Side-chain requirements for a minibinder to a DUF7886 protein

This site on the DUF7886 domain-containing protein of core chlorophytes posed a mixed chemical problem: a binder had to cover nonpolar helical surfaces and an adjoining loop while accommodating arginines and a glutamate.

Target sequence: MSNKGPLDQFYRDCLRVGNLKCFSHFSLYLKGREELVVTIYHGVIPASQQPPITRVGSIGGAANNPLPPASPASHEQDVSNPEVTVFLIGAYAKYNWPYVWLRSRARGKSLDDIDAPLDLPSTKDWKNQGHRVWHILEELVNMNVSTPPSNPFAVNFGALSNMPPLERALQAGALAGFLRELLLAPCPYASEVESDMHRCMELHFTEMPALVPAMPGALPQEYLERLAAQS

Starting minibinder, helical and 82 residues long: SSEEELIKDALENLIPVYLDFARKNGLSEENVKQLEEFLRKLKDSAFDENFDEVFLEAMEEAKTEIQKELIVTFYGFTQALK

The two are predicted to dock like this:
Amino acid sequence: MSNKGPLDQFYRDCLRVGNLKCFSHFSLYLKGREELVVTIYHGVIPASQQPPITRVGSIGGAANNPLPPASPASHEQDVSNPEVTVFLIGAYAKYNWPYVWLRSRARGKSLDDIDAPLDLPSTKDWKNQGHRVWHILEELVNMNVSTPPSNPFAVNFGALSNMPPLERALQAGALAGFLRELLLAPCPYASEVESDMHRCMELHFTEMPALVPAMPGALPQEYLERLAAQS
Amino acid sequence: SSEEELIKDALENLIPVYLDFARKNGLSEENVKQLEEFLRKLKDSAFDENFDEVFLEAMEEAKTEIQKELIVTFYGFTQALK
């Protein structure tokens, strides 16, 4: 294991996951290196189930508790779609751990509409817990769908199959890499993740060999001539 | 640049998947280790002017057809991301 701080791993993890598509329960949009926008499908939660916000004086009650960081106003979008819940995960250089803000209007939360980050188990005590960005994603999915899925990271293979062939093969490879990383730690849905990972691997390794020779300039000319002679 | 960094991170994450695939297809651990060296050289040189030469050198040195197929696939994946 390399000797790096928790935010260094977070930035690498955000680069890894932020361009993945075709998850069944959420979508991601990476804004630079420090911000990950998460849209949870069918994720309108009742106010009674929403996590508490971080408030002035609520953390420990000590006089030395700092004010929680305000949500970045330039990234805020009031999303009025009742079928989704939108979060921002931000890990700015001046903070020592990631924060999560609610970006969409949550049902029943308008009276507590302050610009404070959420108080989440997955972000609490970040340095000591060894959490990764996908622990935050798992928590957000599970709390924000009406029926928590057995696999929060389920791949939508219908959406994947509808992509153009090269994009599909590239996404399958990237998804396989991510799902393999998930399996390095124990999880209650490991068999479902492993099944999806193998489907992604099969798609990638079946499709890429035929696509590579067809891409302009993708292979040296003498290698392409050898492939043509074998046909 | 941030685009180059993103691409190299994607390649780094993909290397273990390729090695697992190689093991499932019967490649010895010695040849899996050799394959890893080829793939890491390709990742590290992805934006260098000698990238094609690294590819050709790996293809000349590879000892098995499984290694060669995986080198070609990894090279193609890299070129498609660029």
């Amino acid at each position: 294991m390399s000797n790096k701080g928790p935010l260094d791993q977070f930035y690498r993890d955000c680069l890894r996951v932020g361009n993945l598509k075709c998850f069944s329960h959420f979508s991601l949009y990476l804004k630079g290196r420090e911000e990950l926008v998460v849209t949870i499908y069918h994720g309108v939660i009742p106010a009674s189930q929403q996590p508490p916000i971080t408030r002035v004086g609520s953390i420990g009650g000590a006089a030395n508790n700092p004010l929680p960081p305000a949500s970045p106003a330039s990234h805020e979008q009031d999303v009025s779609n009742p079928e989704v819940t939108v979060f921002l995960i931000g890990a700015y250089a001046k903070y020592n751990w990631p924060y999560v803000w609610l970006r969409s209007r949550a049902r029943g939360k308008s009276l507590d509409d302050i610009d404070a980050p959420l108080d989440l188990p997955s972000t609490k005590d970040w340095k000591n817990q060894g959490h990764r960005v996908w622990h935050i994603l798992e928590e957000l999915v599970n709390m924000n769908v009406s029926t928590p899925p057995s696999n929060p990271f389920a791949v939508n293979f219908g959406a994947l199959s509808n992509m153009p062939p090269l994009e599909r093969a590239l996404q399958a490879g990237a998804l396989a890499g991510f799902l393999r990383e998930l399996l390095l730690a124990p999880c209650p849905y490991a068999s479902e993740v492993e099944s999806d990972m193998h489907r992604c691997m099969e798609l990638h390794f079946t499709e890429m060999p035929a696509l590579v020779p067809a891409m302009p300039g993708a292979l040296p000319q003498e290698y392409l001539e050898r492939l043509a002679a074998q046909s | 640049s941030s685009e180059e960094e993103l691409i190299k991170d994607a390649l780094e994450n993909l290397i273990p998947v390729y090695l697992d695939f190689a093991r499932k297809n019967g490649l010895s651990e010695e040849n899996v280790k050799q394959l890893e060296e080829f793939l890491r050289k390709l990742k590290d040189s992805a934006f260098d002017e000698n990238f094609d030469e690294v590819f050709l050198e790996a293809m000349e040195e590879a000892k098995t057809e499984i290694q060669k197929e995986l080198i070609v696939t990894f090279y193609g994946f890299t070129q498609a991301l660029k």

Every structure and binding judgement here came from computation, with nothing measured experimentally. Each design was compared with the parent sequence, meaning the best one up to that point. All substitutions were in the binder.

1. L6Q with D20P was predicted to destabilize the complex. In binder helix 1, L6 had rested against target L15, and D20 had formed a salt bridge with target R180. Proline removed the charge and may have distorted the helix, but the design could not be placed reliably, so its new contacts were unknown. Neither substitution was kept.

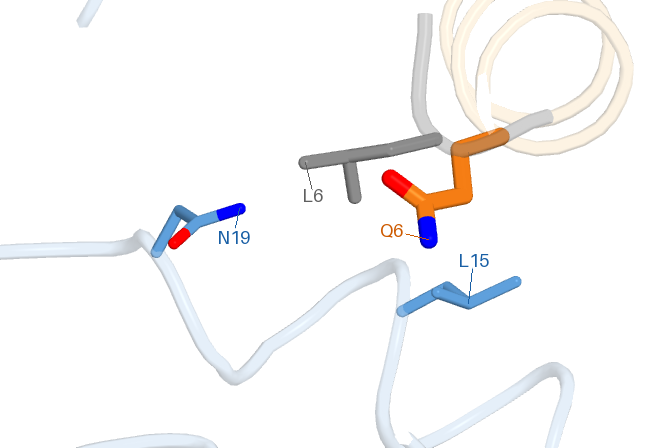
L6Q near target L15 and N19, with the old side chain gray, the new one orange and target residues blue. The close-ups each come from a single predicted structure, whose polar contacts are dashed; the text goes by what most predictions agree on, which may be fewer bonds.

2. With P16Q, V17M and L56V, the modelled interface deteriorated. Binder V17 had nestled among target A176, R180, M201 and F205, while binder P16 met target R180 and binder L56, in helix 3, met target E222. Methionine may have been too long for the valine's space, though no dependable binding geometry emerged to confirm this. The parent sequence stayed.

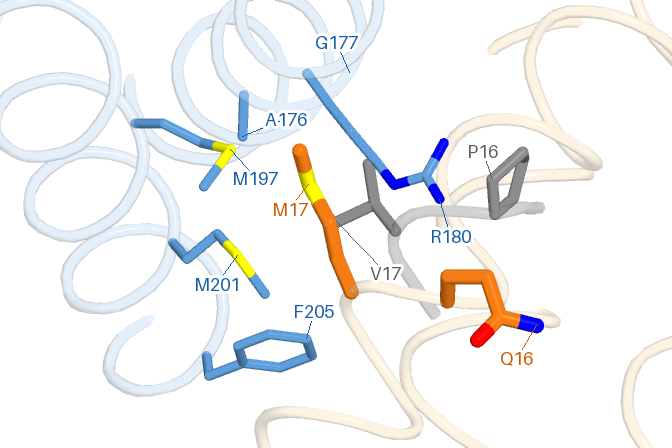
V17M and P16Q with target A176, R180, M201 and F205.

3. The design carrying P16W and Y75V was expected to be a weaker binder and was set aside. Binder Y75, in helix 4, had covered target loop residues A218, L219 and P220. Valine probably lacked that reach, although tryptophan also added bulk where the proline had met target R180. The new arrangement was uncertain.

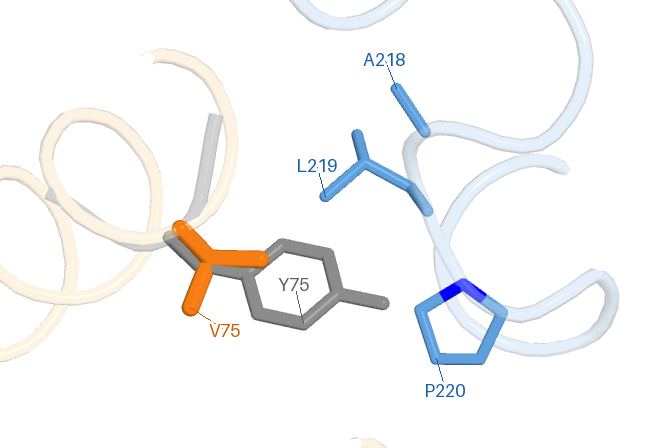
Y75V overlaid on the parent pose, beside target A218, L219 and P220.

4. Y18V, D20Y and Q79Y together were predicted to destabilize the complex and were dropped. Binder Y18 had hydrogen-bonded to target H204 and leaned against both it and target F205, whereas binder Q79 had only grazed the loop. The binding mode was unresolved, but valine could not supply that hydrogen bond, nor tyrosine the salt bridge to target R180.

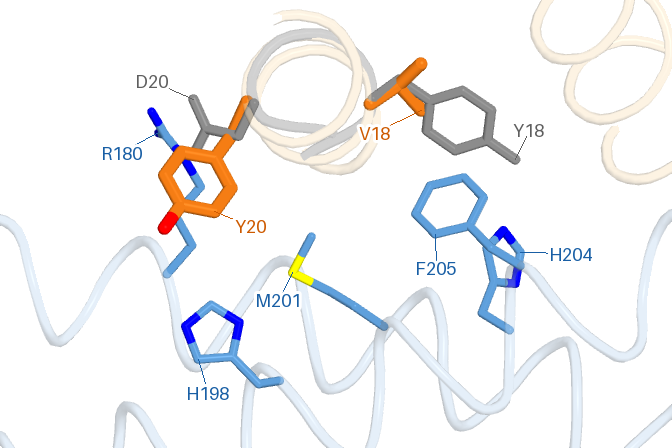
Y18V and D20Y overlaid on the parent pose, with target R180, H204 and F205.

5. The modelled interface deteriorated with L56D and E69R, leaving the parent sequence in place. Binder L56 had lain against target E222, so an aspartate there may have been repelled. Binder E69 had made only marginal contact with target P209. Without a trustworthy placement, the arginine's role remained open.

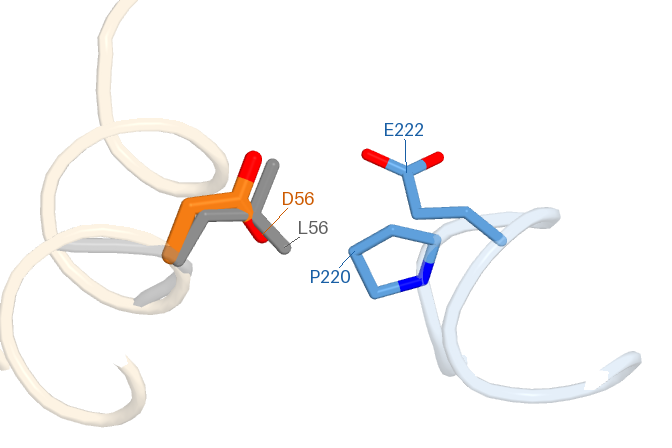
L56D overlaid on the parent pose, near target P220 and E222.

6. Y18M, D20E and Q79V gave an expected weaker binder, which was not retained. Methionine lacked the ring and hydroxyl that binder Y18 had offered target H204. Glutamate preserved the charge facing target R180 but lengthened the side chain, and valine replaced a peripheral glutamine. No clear complex emerged; possibly hydrophobicity and charge were insufficient without matching shape.

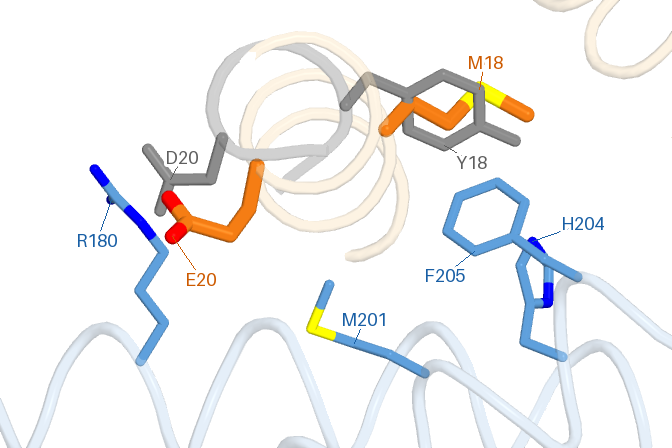
Y18M and D20E with target R180, M201, H204 and F205.

7. Pairing Y18H with L70R was predicted to destabilize the complex. Both original residues had pressed against target F205, from binder helices 1 and 4. A smaller polar ring and a charged chain plausibly suited that phenyl group poorly, although their positions could not be established. The parent sequence was unchanged.

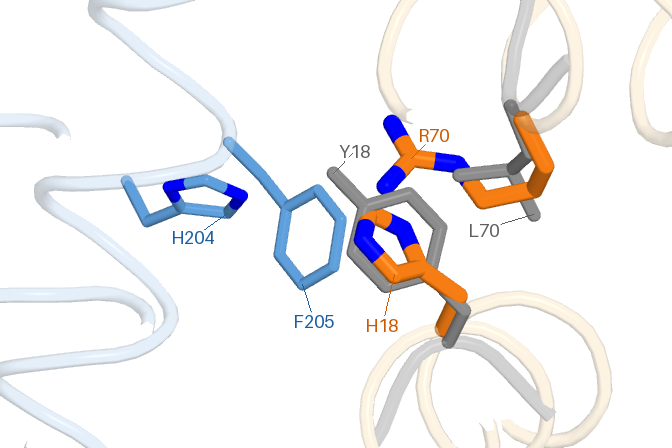
Y18H and L70R overlaid on the parent pose, beside target H204 and F205.

8. Under F55W, M59F and G76M, the modelled interface deteriorated, and none was kept. Binder F55 and M59 had contacted target P220 and Y223, respectively, while binder G76 scarcely reached target M208, V212 and M215. Three enlargements at once may have crowded this region, but the structure was too uncertain to implicate any one.

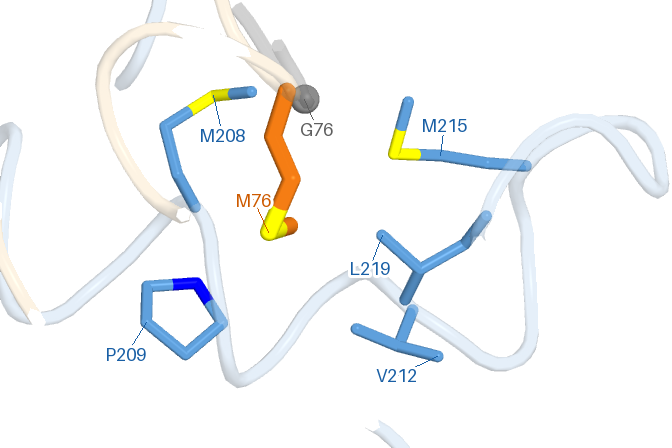
G76M among target M208, P209, V212, M215 and L219.

9. L6I, F21Y and F77L were predicted to stabilize the complex greatly, and this design became the parent sequence. Binder I6 still met target L15, and binder Y21 still lay against target M201 and F205. Binder L77 kept the contact with target L170 but lost that with H204. Elsewhere, binder D9 lost its salt bridge to target R12, and binder V17 its contact with target R180. These contacts did not explain the gain, and no substitution was tested alone.

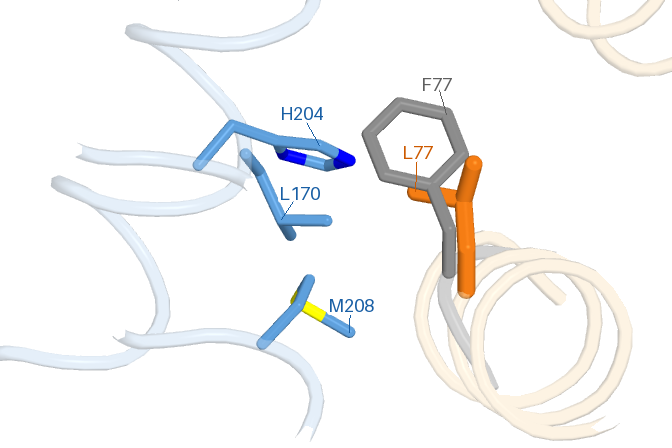
F77L beside target L170, H204 and M208.

10. With I6H, E60F and Y75F, the design was expected to be a much weaker binder and was discarded. Binder H6 maintained contact with target L15, but F60 merely brushed target R226, with which the glutamate had formed a salt bridge. Binder F75 retained target A218 and P220 while losing L219, and binder A80 parted from target M215. Losing both the ion pair and some loop coverage probably contributed.

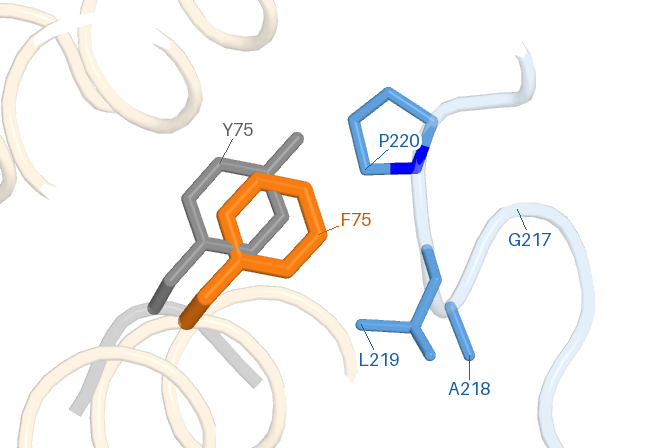
Y75F alongside target G217, A218, L219 and P220.

11. The modelled interface deteriorated sharply with D20K, L56D and Y75E, so the parent sequence stood. The binder sat differently: K20 hardly reached target L211, V212 and P213, D56 contacted target M1 and paired with target R12, and E75 paired with target R16. These new salt bridges apparently could not replace the original one to target R180 and the packing against the target's loop, E222 and Y223.

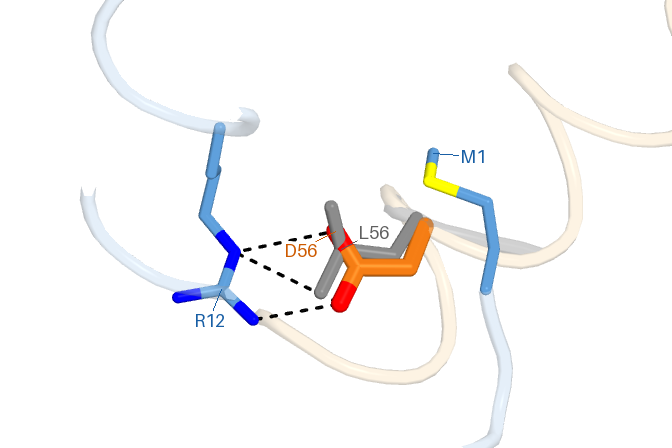
L56D near target M1 and R12, with the parent binder overlaid on the new pose.

12. D9W with F55I was predicted to destabilize the complex severely, and both were rejected. In the parent sequence, binder D9 only skimmed target R12, while binder F55 lay against target P220 and Y223. Removing an aromatic ring from those cyclic side chains may have been costly, as may adding tryptophan's bulk. No credible placement distinguished these explanations.

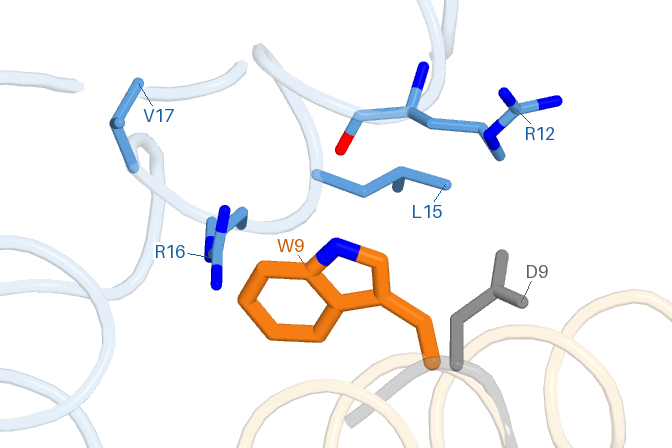
D9W overlaid on the parent pose, with target residues R12, L15, R16 and V17.

13. With L56S and G76L, the modelled interface improved, and both joined the parent sequence. Binder L76 engaged target M208, V212, A218 and L219, a nonpolar patch that glycine had left largely uncovered. Binder S56 gave up target Y223 and only brushed E222. Binder T73 gained target F205, while binder Y75 and A80 lost target A218 and M215, respectively. Filling the patch was a plausible benefit, but the serine's share was not isolated, and methionine at binder position 76 had accompanied a decline in design 8.

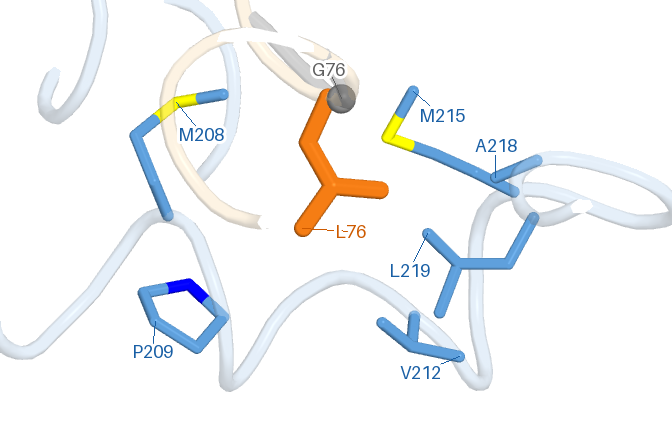
G76L among target M208, V212, A218 and L219.

14. V17A and Y21S produced a design expected to be a far weaker binder, and were not carried forward. Both original side chains had covered target M201 and F205, with the valine also reaching target A176. Shortening them probably stripped away much of the nonpolar contact made by binder helix 1, though the resulting geometry was undetermined.

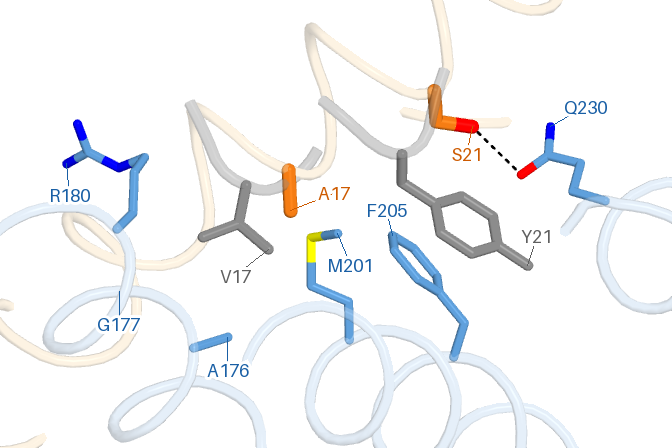
V17A and Y21S with target A176, R180, M201 and F205.

15. Combining N13K and P16V was predicted to destabilize the complex markedly, and the parent sequence was retained. Binder N13 had rested on target R16, and binder P16 on target R180. Lysine may have been repelled by the nearby arginine, and replacing proline may have altered the helix's shape. No reliable structure was available to check either idea.

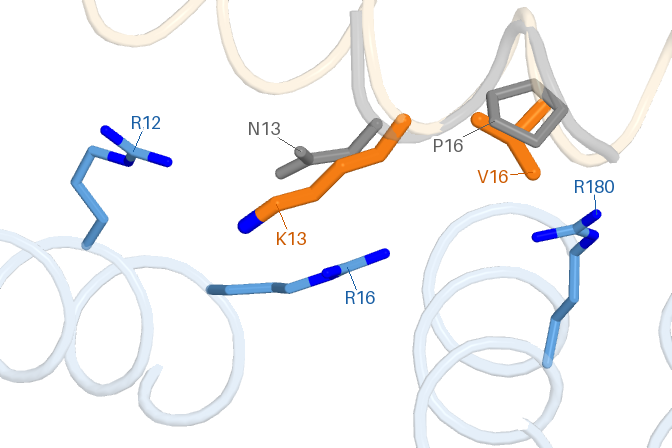
N13K and P16V overlaid on the parent pose, near target R12, R16 and R180.

Design 13 ranked best overall, carrying L6I, F21Y, L56S, G76L and F77L. Its interface was modelled with confidence, and it was expected to be a much stronger binder than the start.

Final sequence: SSEEEIIKDALENLIPVYLDYARKNGLSEENVKQLEEFLRKLKDSAFDENFDEVFSEAMEEAKTEIQKELIVTFYLLTQALK

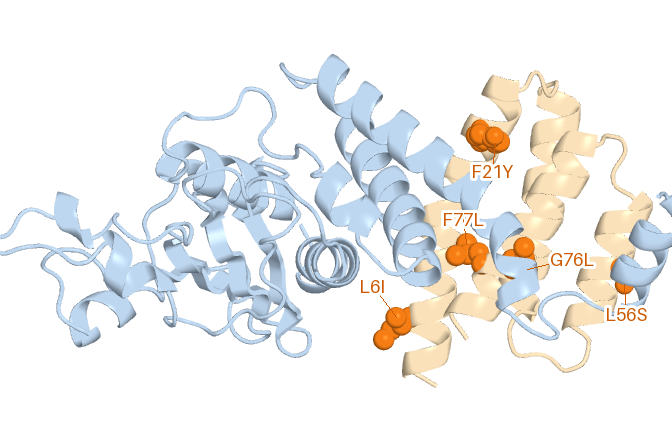
The final complex, with the target pale blue, the binder pale orange and side chains that differ from the start as orange spheres.

The predictions favored nonpolar coverage supported by specific polar contacts, although grouped substitutions made each positional preference an inference. In binder helix 1, V17 and Y21 covered target M201 and F205, Y18 hydrogen-bonded to target H204, and the short acid D20 paired with target R180. In binder helix 4, L70 and T73 met target F205, aliphatic L76 filled the patch around target M208 and V212, and aromatic Y75 covered the loop. Binder F55 and M59 added hydrophobic contact with target Y223. Binder I6, Y21 and L77 were favored as a set, and S56 together with L76.

The predictions disfavored designs that resized binder V17, shrank the binder's aromatics at 18, 21, 55 or 75, or replaced its P16 or D20. They also argued against introducing like charges, such as lysine near target R16 or R180, or aspartate near target E222.